The target is a (2Fe-2S) ferredoxin domain-containing protein from Planctomycetota.

Target sequence: MTSDQDSAAPAAPLTTKVKPPAQILFCKGCCCGKTERGLPEVPVDRLKAIWKSEKLNKGVQLTISGCLGPCDLPNVAVVVTPQGTEWYGRLDGDAHYDAIIDWARACLAEGSALPMPKSLEPNRFERF

Starting nanobody (VHH), numbered sequentially along the chain: QVQLQESGGGLVQAGGSLRLSCAASGRTDSIFSMGWFRQAPGKEREFVAAITLRRGFTYDADSVKGRFAISRDNAKNTVYLQMNSLKPEDTAVYYCAANESPYGFLSVEAYDYWGQGTQVTVSS

The predicted pose of the binder on its target:
């Protein structure tokens, strides 16, 4: 080989072995979860317990985040997939969180990022 | 357009075993999950077990966990419920069901196709 191989090769991109098909981030803070201000609960303990007991992180990574920005739409969640992001607001009560849990179960069972259930379509908003 | 046929029910002594089968026919390539539900006299139909057909993920109700096991055949159009350590409380009509949607497959309400049911009776 000639000296052309002496030039530094570009650094390889970083990789990770943890590659779930989707991630969901729940806003907790700022306005989200402020029940003392009359705003809806974010059921963090329930979500964490279900994710742990059903090992849902292999299908959808659960992240409890601080404020995500849209403080006029509590409570907010963001779904992140290889295809992009989807923003959901005004999440309130068991029906919304049950639908998200069902969605996470479906993603795990299928091994891919499935669309959010239609019952949550009214909660979808354009962030950008 | 999916038809379901259960078999394998019967009378068994407490502590015994039964194996239920459910064969799906018709438009079976549209099925996401199949499951077993049961209904005792005077009670609502309740979830027992489910399996997703493509990847074979299994789910069991807490009341049967460790005692019942759902499985599927290689052709993915027949599911089985192996029922071990049977108790008199397991006495019910057992229904096979199929669901084309990936959502809510642990809930009775999500299932559109139902078999006729097979009686399981567990005596003391």
């Amino acid at each position: 080989m000639t000296s052309d191989q002496d030039s530094a090769a570009p650094a390889a991109p970083l990789t990770t072995k943890v590659k779930p098909p989707a991630q969901i981030l729940f806003c907790k803070g700022c306005c989200c979860g402020k029940t003392e201000r009359g705003l809806p609960e974010v059921p963090v303990d329930r979500l964490k317990a279900i994710w742990k007991s059903e090992k849902l992180n292999k299908g959808v990574q659960l992240t409890i985040s601080g404020c995500l920005g849209p403080c006029d739409l509590p409570n907010v969640a963001v779904v992140v997939t290889p295809q992009g992001t989807e923003w959901y607001g005004r999440l309130d009560g068991d029906a919304h969180y049950d639908a998200i849990i069902d969605w996470a179960r479906a993603c795990l069972a299928e091994g891919s990022a499935l669309p959010m259930p239609k019952s949550l379509e009214p909660n979808r908003f354009e962030r950008f | 357009q999916v038809q379901l046929q259960e078999s394998g029910g019967g009378l068994v002594q407490a502590g015994g075993s039964l194996r239920l089968s459910c064969a799906a026919s018709g438009r079976t390539d549209s099925i996401f999950s199949m499951g077993w539900f049961r209904q005792a006299p005077g009670k609502e139909r309740e979830f027992v077990a489910a399996i997703t057909l493509r990847r074979g993920f299994t789910y069991d109700a807490d009341s049967v966990k460790g005692r019942f096991a759902i499985s599927r055949d290689n052709a993915k159009n027949t599911v089985y419920l192996q029922m071990n350590s049977l108790k008199p409380e397991d006495t019910a009509v057992y229904y096979c069901a199929a669901n084309e949607s990936p959502y809510g497959f642990l809930s009775v309400e999500a299932y559109d196709y139902w078999g006729q049911g097979t009686q399981v009776t567990v005596s003391s």

All structures and binding effects described here are computed predictions, and none is an experimental measurement.

The variant p.Asp29Ser/p.Phe57Leu/p.Asn99Leu/p.Gly104Tyr is predicted to bind more tightly than the starting design. In CDR3, Gly104 only grazes target Asp102, whereas the tyrosine rests against it. In CDR2, Leu57 sits more loosely on target Leu108 and Ala109 than the phenylalanine did, and binder positions 29 and 99 make no lasting contact before or after. Binder Phe32 and Phe105 pick up target Ala109, while binder Arg55 loses its packing against Glu110 and binder Tyr103 loses target Trp103 and Ala106. The gain cannot be assigned to one edit, and all four carry forward as the best design so far.

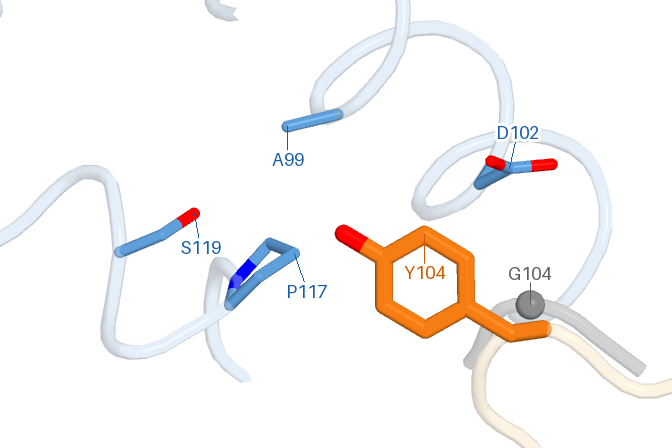
The p.Gly104Tyr edit near target Ala99, Asp102, Pro117 and Ser119, with the old side chain in gray, the new one in orange and target residues in blue. These views use one predicted model apiece and draw its polar contacts as dashes; the text counts only contacts that most of the models share.

With p.Thr52Val/p.Arg55Thr/p.Leu57His/p.Pro102Ile, computed binding goes down sharply relative to the best design so far. Binder Arg55 had hydrogen-bonded to the backbone of target Leu108, binder Pro102 had lain against target Leu114, and binder Thr52 and Leu57 had made light contact around Ala109. Threonine is probably too short to replace the arginine, but the complex cannot be modelled reliably and the four effects cannot be separated. The edits are dropped.

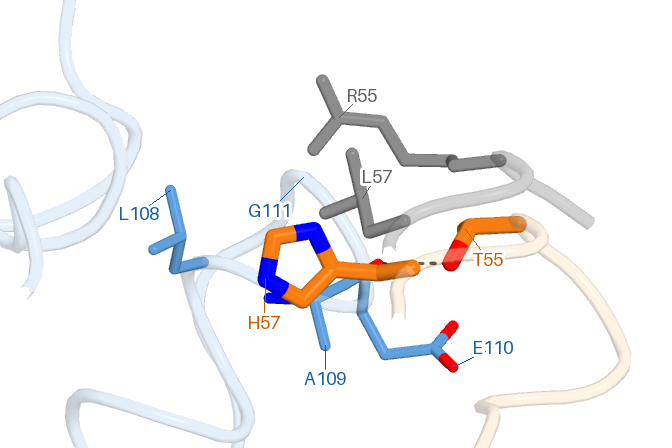
The p.Arg55Thr and p.Leu57His edits beside target Leu108, Ala109, Glu110 and Gly111.

The combination p.Thr52Val/p.Leu57Phe/p.Pro102Leu is expected to be a much weaker binder and is set aside. No dependable binding geometry emerges. Phe57 was accommodated in the starting design, and binder Thr52 only brushes target Ala109, so some suspicion falls on CDR3 position 102. Proline there both contacts target Leu114 and restrains the loop backbone, and leucine supplies no such restraint. That explanation remains an inference.

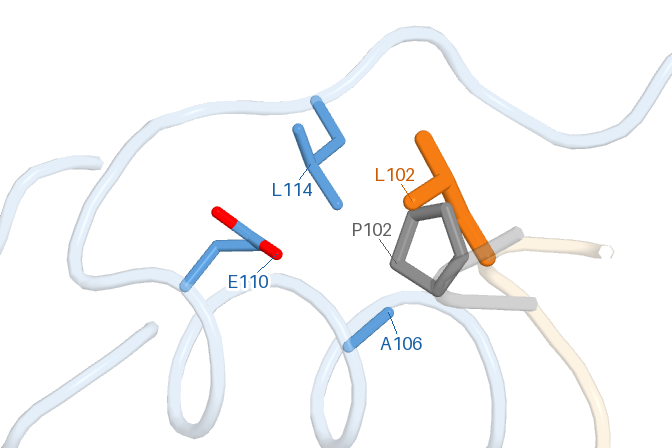
The p.Pro102Leu edit with target Ala106, Glu110 and Leu114.

For p.Leu57Phe/p.Pro102Ala/p.Tyr103Leu/p.Leu106Ala, the prediction is far weaker binding. Three CDR3 contact residues change at once: Pro102, which meets target Leu114; Tyr103, which lies against target Leu114 and Pro117 and hydrogen-bonds to the Pro115 backbone; and Leu106, which leans on target Arg105. The replacements offer less surface, and leucine has no hydroxyl to donate a hydrogen bond. These losses plausibly explain why the nanobody can no longer be placed with confidence, and the variant is discarded.

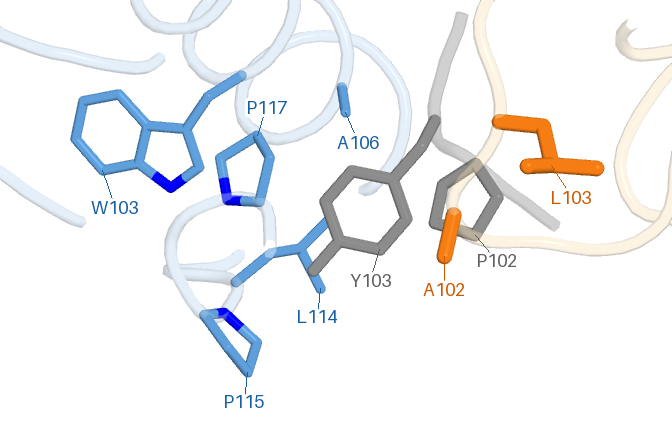
The p.Tyr103Leu and p.Pro102Ala edits overlaid on the earlier design's pose, with target Trp103, Ala106, Leu114, Pro115 and Pro117.

The single edit p.Ile31Thr leaves computed binding essentially unchanged. Neither the isoleucine nor the smaller, more polar threonine keeps up a contact with the target, so side-chain chemistry at this CDR1 position appears to matter little. The best design so far retains Ile31.

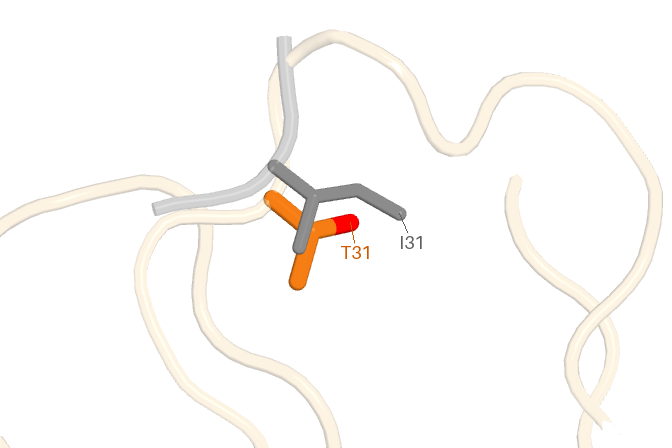
The p.Ile31Thr edit, with no target residue close enough to be drawn.

With p.Arg55Leu alone, the nanobody is predicted to bind much more weakly. Binder Arg55 reaches the backbone of target Leu108 near the end of a helix, where carbonyl groups are often free to accept hydrogen bonds. A long, positively charged donor suits such a site, whereas leucine is shorter and cannot donate from its side chain. The modelled complex becomes unreliable after this one edit, which suggests that the arginine is an anchor. Arg55 stays.

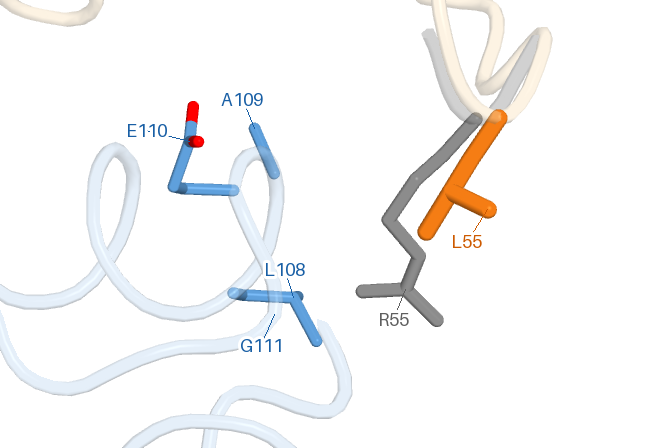
The p.Arg55Leu edit superimposed on the earlier design's pose, next to target Leu108, Ala109, Glu110 and Gly111.

Computed binding goes up with p.Thr52Val. This CDR2 residue makes only glancing contact with target Ala109 in either form, so the contacts do not explain the gain. Valine keeps the branched shape of threonine while exchanging a hydroxyl for a methyl, which may suit the nonpolar alanine in this setting. The result also suggests that the two earlier variants containing Val52 suffered from their other edits. Val52 joins the best design so far.

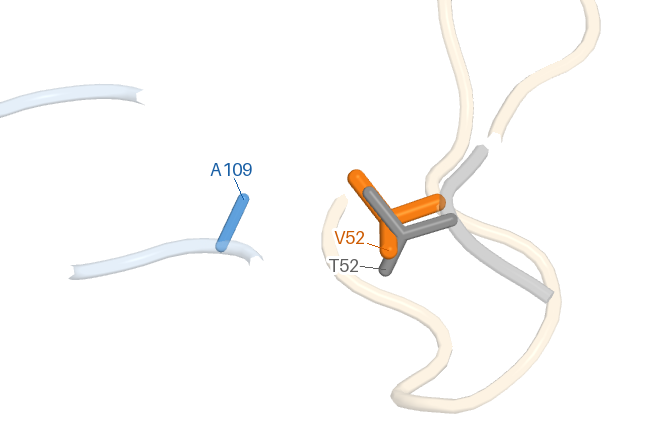
The p.Thr52Val edit and target Ala109.

The variant p.Arg54Asn/p.Arg55Asn/p.Tyr104Ile is expected to be a far weaker binder. Binder Arg54 and Arg55 had hydrogen-bonded to the backbones of target Glu110 and Leu108, respectively, and binder Tyr104 had rested on target Asp102 while bonding to it through its own backbone. Asparagine can donate hydrogen bonds but lacks the reach and charge of arginine. No trustworthy arrangement is found, in keeping with the earlier loss of Arg55, although the other two edits may contribute. None is kept.

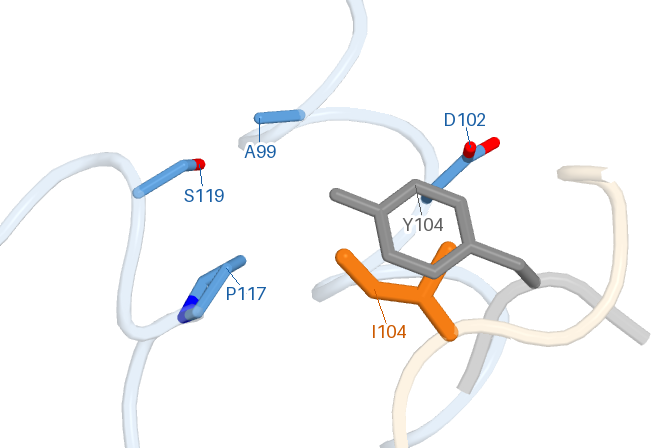
The p.Tyr104Ile edit among target Ala99, Asp102, Pro117 and Ser119.

The p.Phe32Lys variant is predicted to bind more weakly than the best design so far. In CDR1, Phe32 lies against target Ala109, and the lysine gives up that contact to form a salt bridge with target Glu110. Binder Val52, Pro102 and Tyr103 also gain packing against target Ala109, Glu110 and Ala106, respectively, yet these additions do not compensate. A likely reading is that a flexible side chain forming an ion pair near solvent is worth less here than a broad aromatic ring. Lys32 is not adopted.

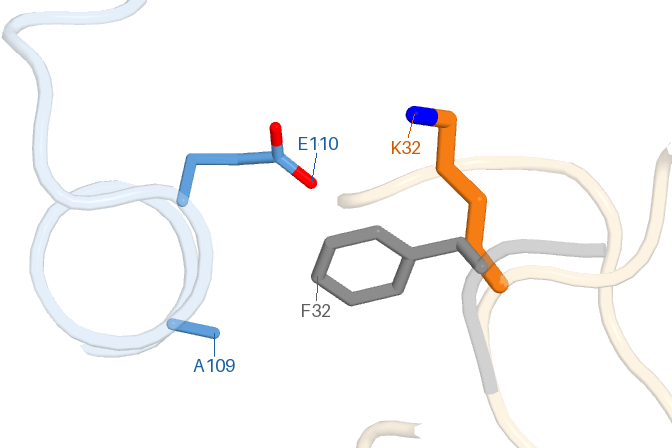
The p.Phe32Lys edit facing target Ala109 and Glu110.

Computed binding falls steeply for p.Leu57Ala/p.Tyr103Met/p.Tyr104Ala. Binder Tyr103 had contacted target Leu114 and hydrogen-bonded to the backbone of Pro115, and methionine offers neither its ring nor its hydroxyl. The two alanines shorten binder side chains that had touched target Leu108, Ala109 and Asp102. The position of the nanobody is now too uncertain for new contacts to be read, and the share of each edit is unknown. The best design so far stands.

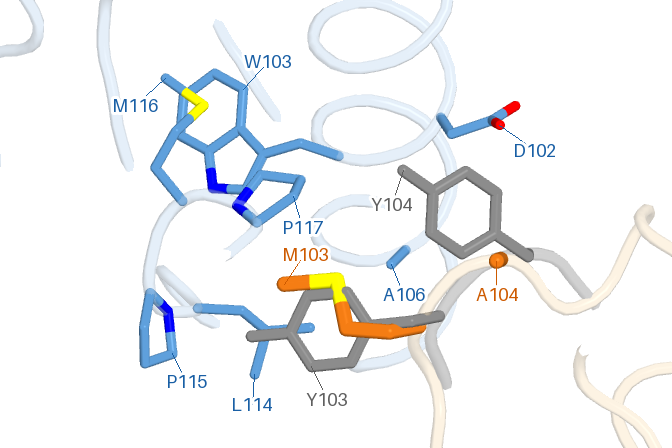
The p.Tyr103Met and p.Tyr104Ala edits with target Asp102, Trp103, Ala106, Leu114, Pro115, Met116 and Pro117.

The edit p.Phe105Gly yields what is expected to be a much weaker binder. In CDR3, Phe105 spans target Arg105 and Ala109, which lie one turn apart on the same face of the helix. An aromatic ring can cover both the long arginine side chain and the small alanine, while glycine removes that cover and may loosen the loop. With no credible complex remaining after a single edit, Phe105 looks like a second anchor and is retained.

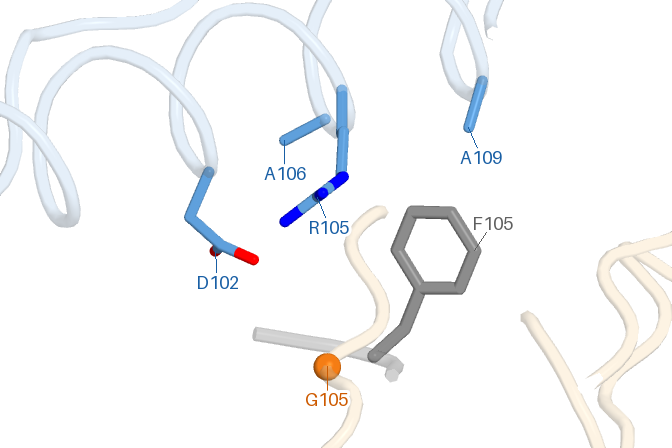
The p.Phe105Gly edit laid onto the earlier design's pose, with target Asp102, Arg105, Ala106 and Ala109.

Binding is predicted to be much weaker for p.Leu57Ile/p.Tyr103Gly/p.Phe105Leu, and the edits go no further. Glycine eliminates the binder side chain that met target Leu114 and the Pro115 backbone. Leucine at binder position 105 remains hydrophobic but lacks the flat face that covered target Arg105 and Ala109. Losing both rings seems a likelier cause than the conservative edit at the lightly engaged position 57, though the model is too uncertain to show this.

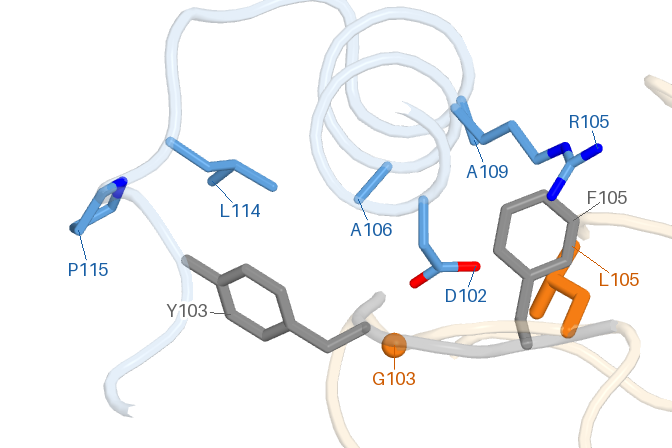
The p.Tyr103Gly and p.Phe105Leu edits set on the earlier design's pose, with target Asp102, Arg105, Ala106, Ala109, Leu114 and Pro115.

For p.Phe32Met/p.Arg55Lys/p.Leu57Ile/p.Tyr59Gln, computed binding goes down by a wide margin. Binder Phe32, Leu57 and Tyr59 all bordered target Ala109, the last two only lightly, and binder Arg55 bonded to the Leu108 backbone. Lysine preserves the positive charge but not the planar guanidinium group with its several donors. Charge alone may therefore be insufficient at position 55, but three accompanying edits and the lack of a settled structure leave this open. The variant is not pursued.

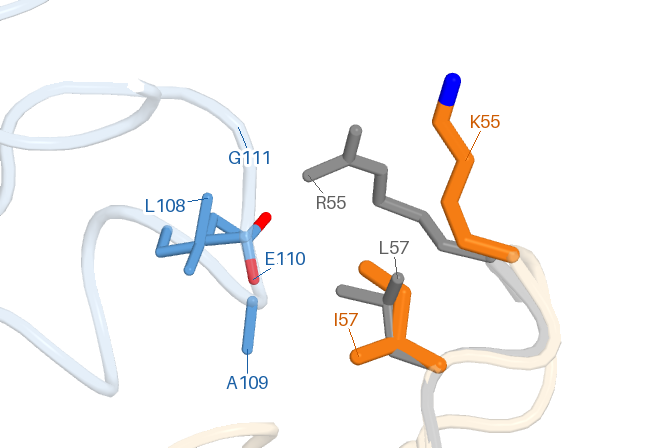
The p.Arg55Lys and p.Leu57Ile edits overlaid on the earlier design's pose, beside target Leu108, Ala109, Glu110 and Gly111.

The variant p.Phe32Tyr/p.Val52Thr/p.Tyr104Gly is expected to be a stronger binder than the best design so far. Binder Tyr32 lies against target Glu110 in place of Ala109, keeping an aromatic ring while adding a hydroxyl that may suit the acidic neighbor. Binder Thr52 now sits firmly on target Ala109, and binder Arg54, Arg55 and Leu57 gain packing against target Glu110, Ala109 and Leu108, respectively. Binder Gly104 gives up the hydrogen bond and most of the contact with target Asp102, so that interaction appears dispensable. Two edits restore starting residues, including one whose replacement had helped by itself, which suggests that preferences depend on the surroundings. No edit is isolated, and all three carry forward.

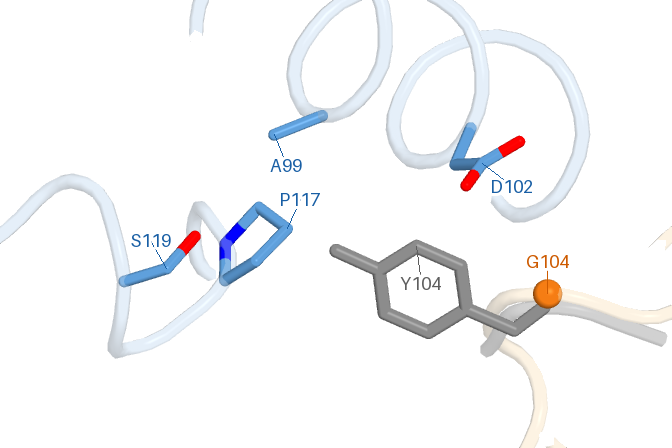
The p.Tyr104Gly edit near target Ala99, Asp102, Pro117 and Ser119.

With p.Tyr32Leu/p.Arg54Pro/p.Tyr103Leu/p.Phe105Gly, the nanobody is predicted to bind far more weakly. Binder Tyr32 and Arg54 had both rested on target Glu110. Binder Tyr103 had contacted target Trp103, Ala106, Leu114 and Pro117 and bonded to the Pro115 backbone, while binder Phe105 had covered target Arg105 and Ala109. Three rings are lost, proline may distort CDR2, and no convincing complex results. Since p.Phe105Gly was severely damaging alone, it could account for the outcome without the others. The edits are rejected.

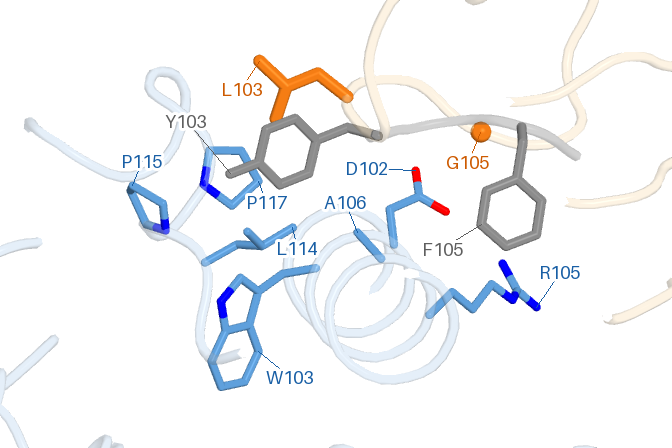
The p.Tyr103Leu and p.Phe105Gly edits superimposed on the earlier design's pose, with target Asp102, Trp103, Arg105, Ala106, Leu114, Pro115 and Pro117.

The best design overall differs from the start by p.Asp29Ser/p.Phe32Tyr/p.Phe57Leu/p.Asn99Leu. It is predicted to bind much more tightly than the starting nanobody, and its interface is modelled with moderate confidence.

Final sequence: QVQLQESGGGLVQAGGSLRLSCAASGRTSSIYSMGWFRQAPGKEREFVAAITLRRGLTYDADSVKGRFAISRDNAKNTVYLQMNSLKPEDTAVYYCAALESPYGFLSVEAYDYWGQGTQVTVSS

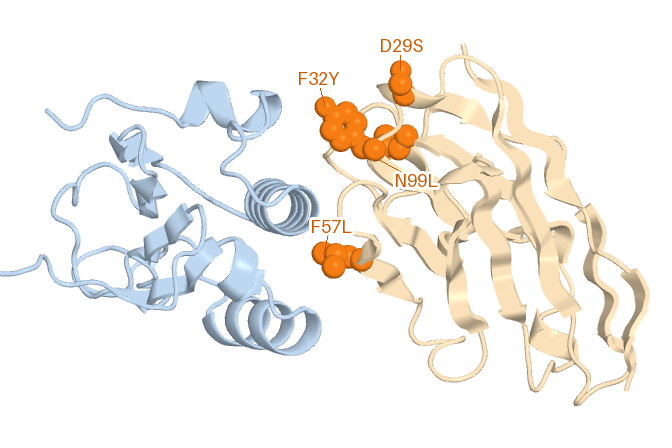
The whole final complex, with the target in pale blue, the binder in pale orange and the side chains that differ from the start as orange spheres.

The predictions favor a binder that covers the target helix from Trp103 to Glu110 and the following loop through Pro117. The firmest evidence, from single edits, supports an arginine at binder position 55 to hydrogen-bond with the Leu108 backbone and a phenylalanine at 105 across target Arg105 and Ala109. Binder Tyr103, reaching the hydrophobic patch and the Pro115 backbone, and binder Pro102, against Leu114, also appear important, although neither is tested alone. An aromatic residue is favored at binder position 32, near Ala109 and Glu110. Binder Arg54 and Leu106 complete the contacts with target Glu110 and Arg105, with their individual value unresolved.

Around target Leu108 and Ala109, the predictions allow threonine or valine at binder position 52 and leucine or phenylalanine at 57. Position 104 accepts glycine or tyrosine, and position 31 tolerates threonine. They disfavor replacing Arg55 with a shorter or nonpolar residue, removing the rings at 103 and 105, and trading the ring at 32 for a lysine salt bridge.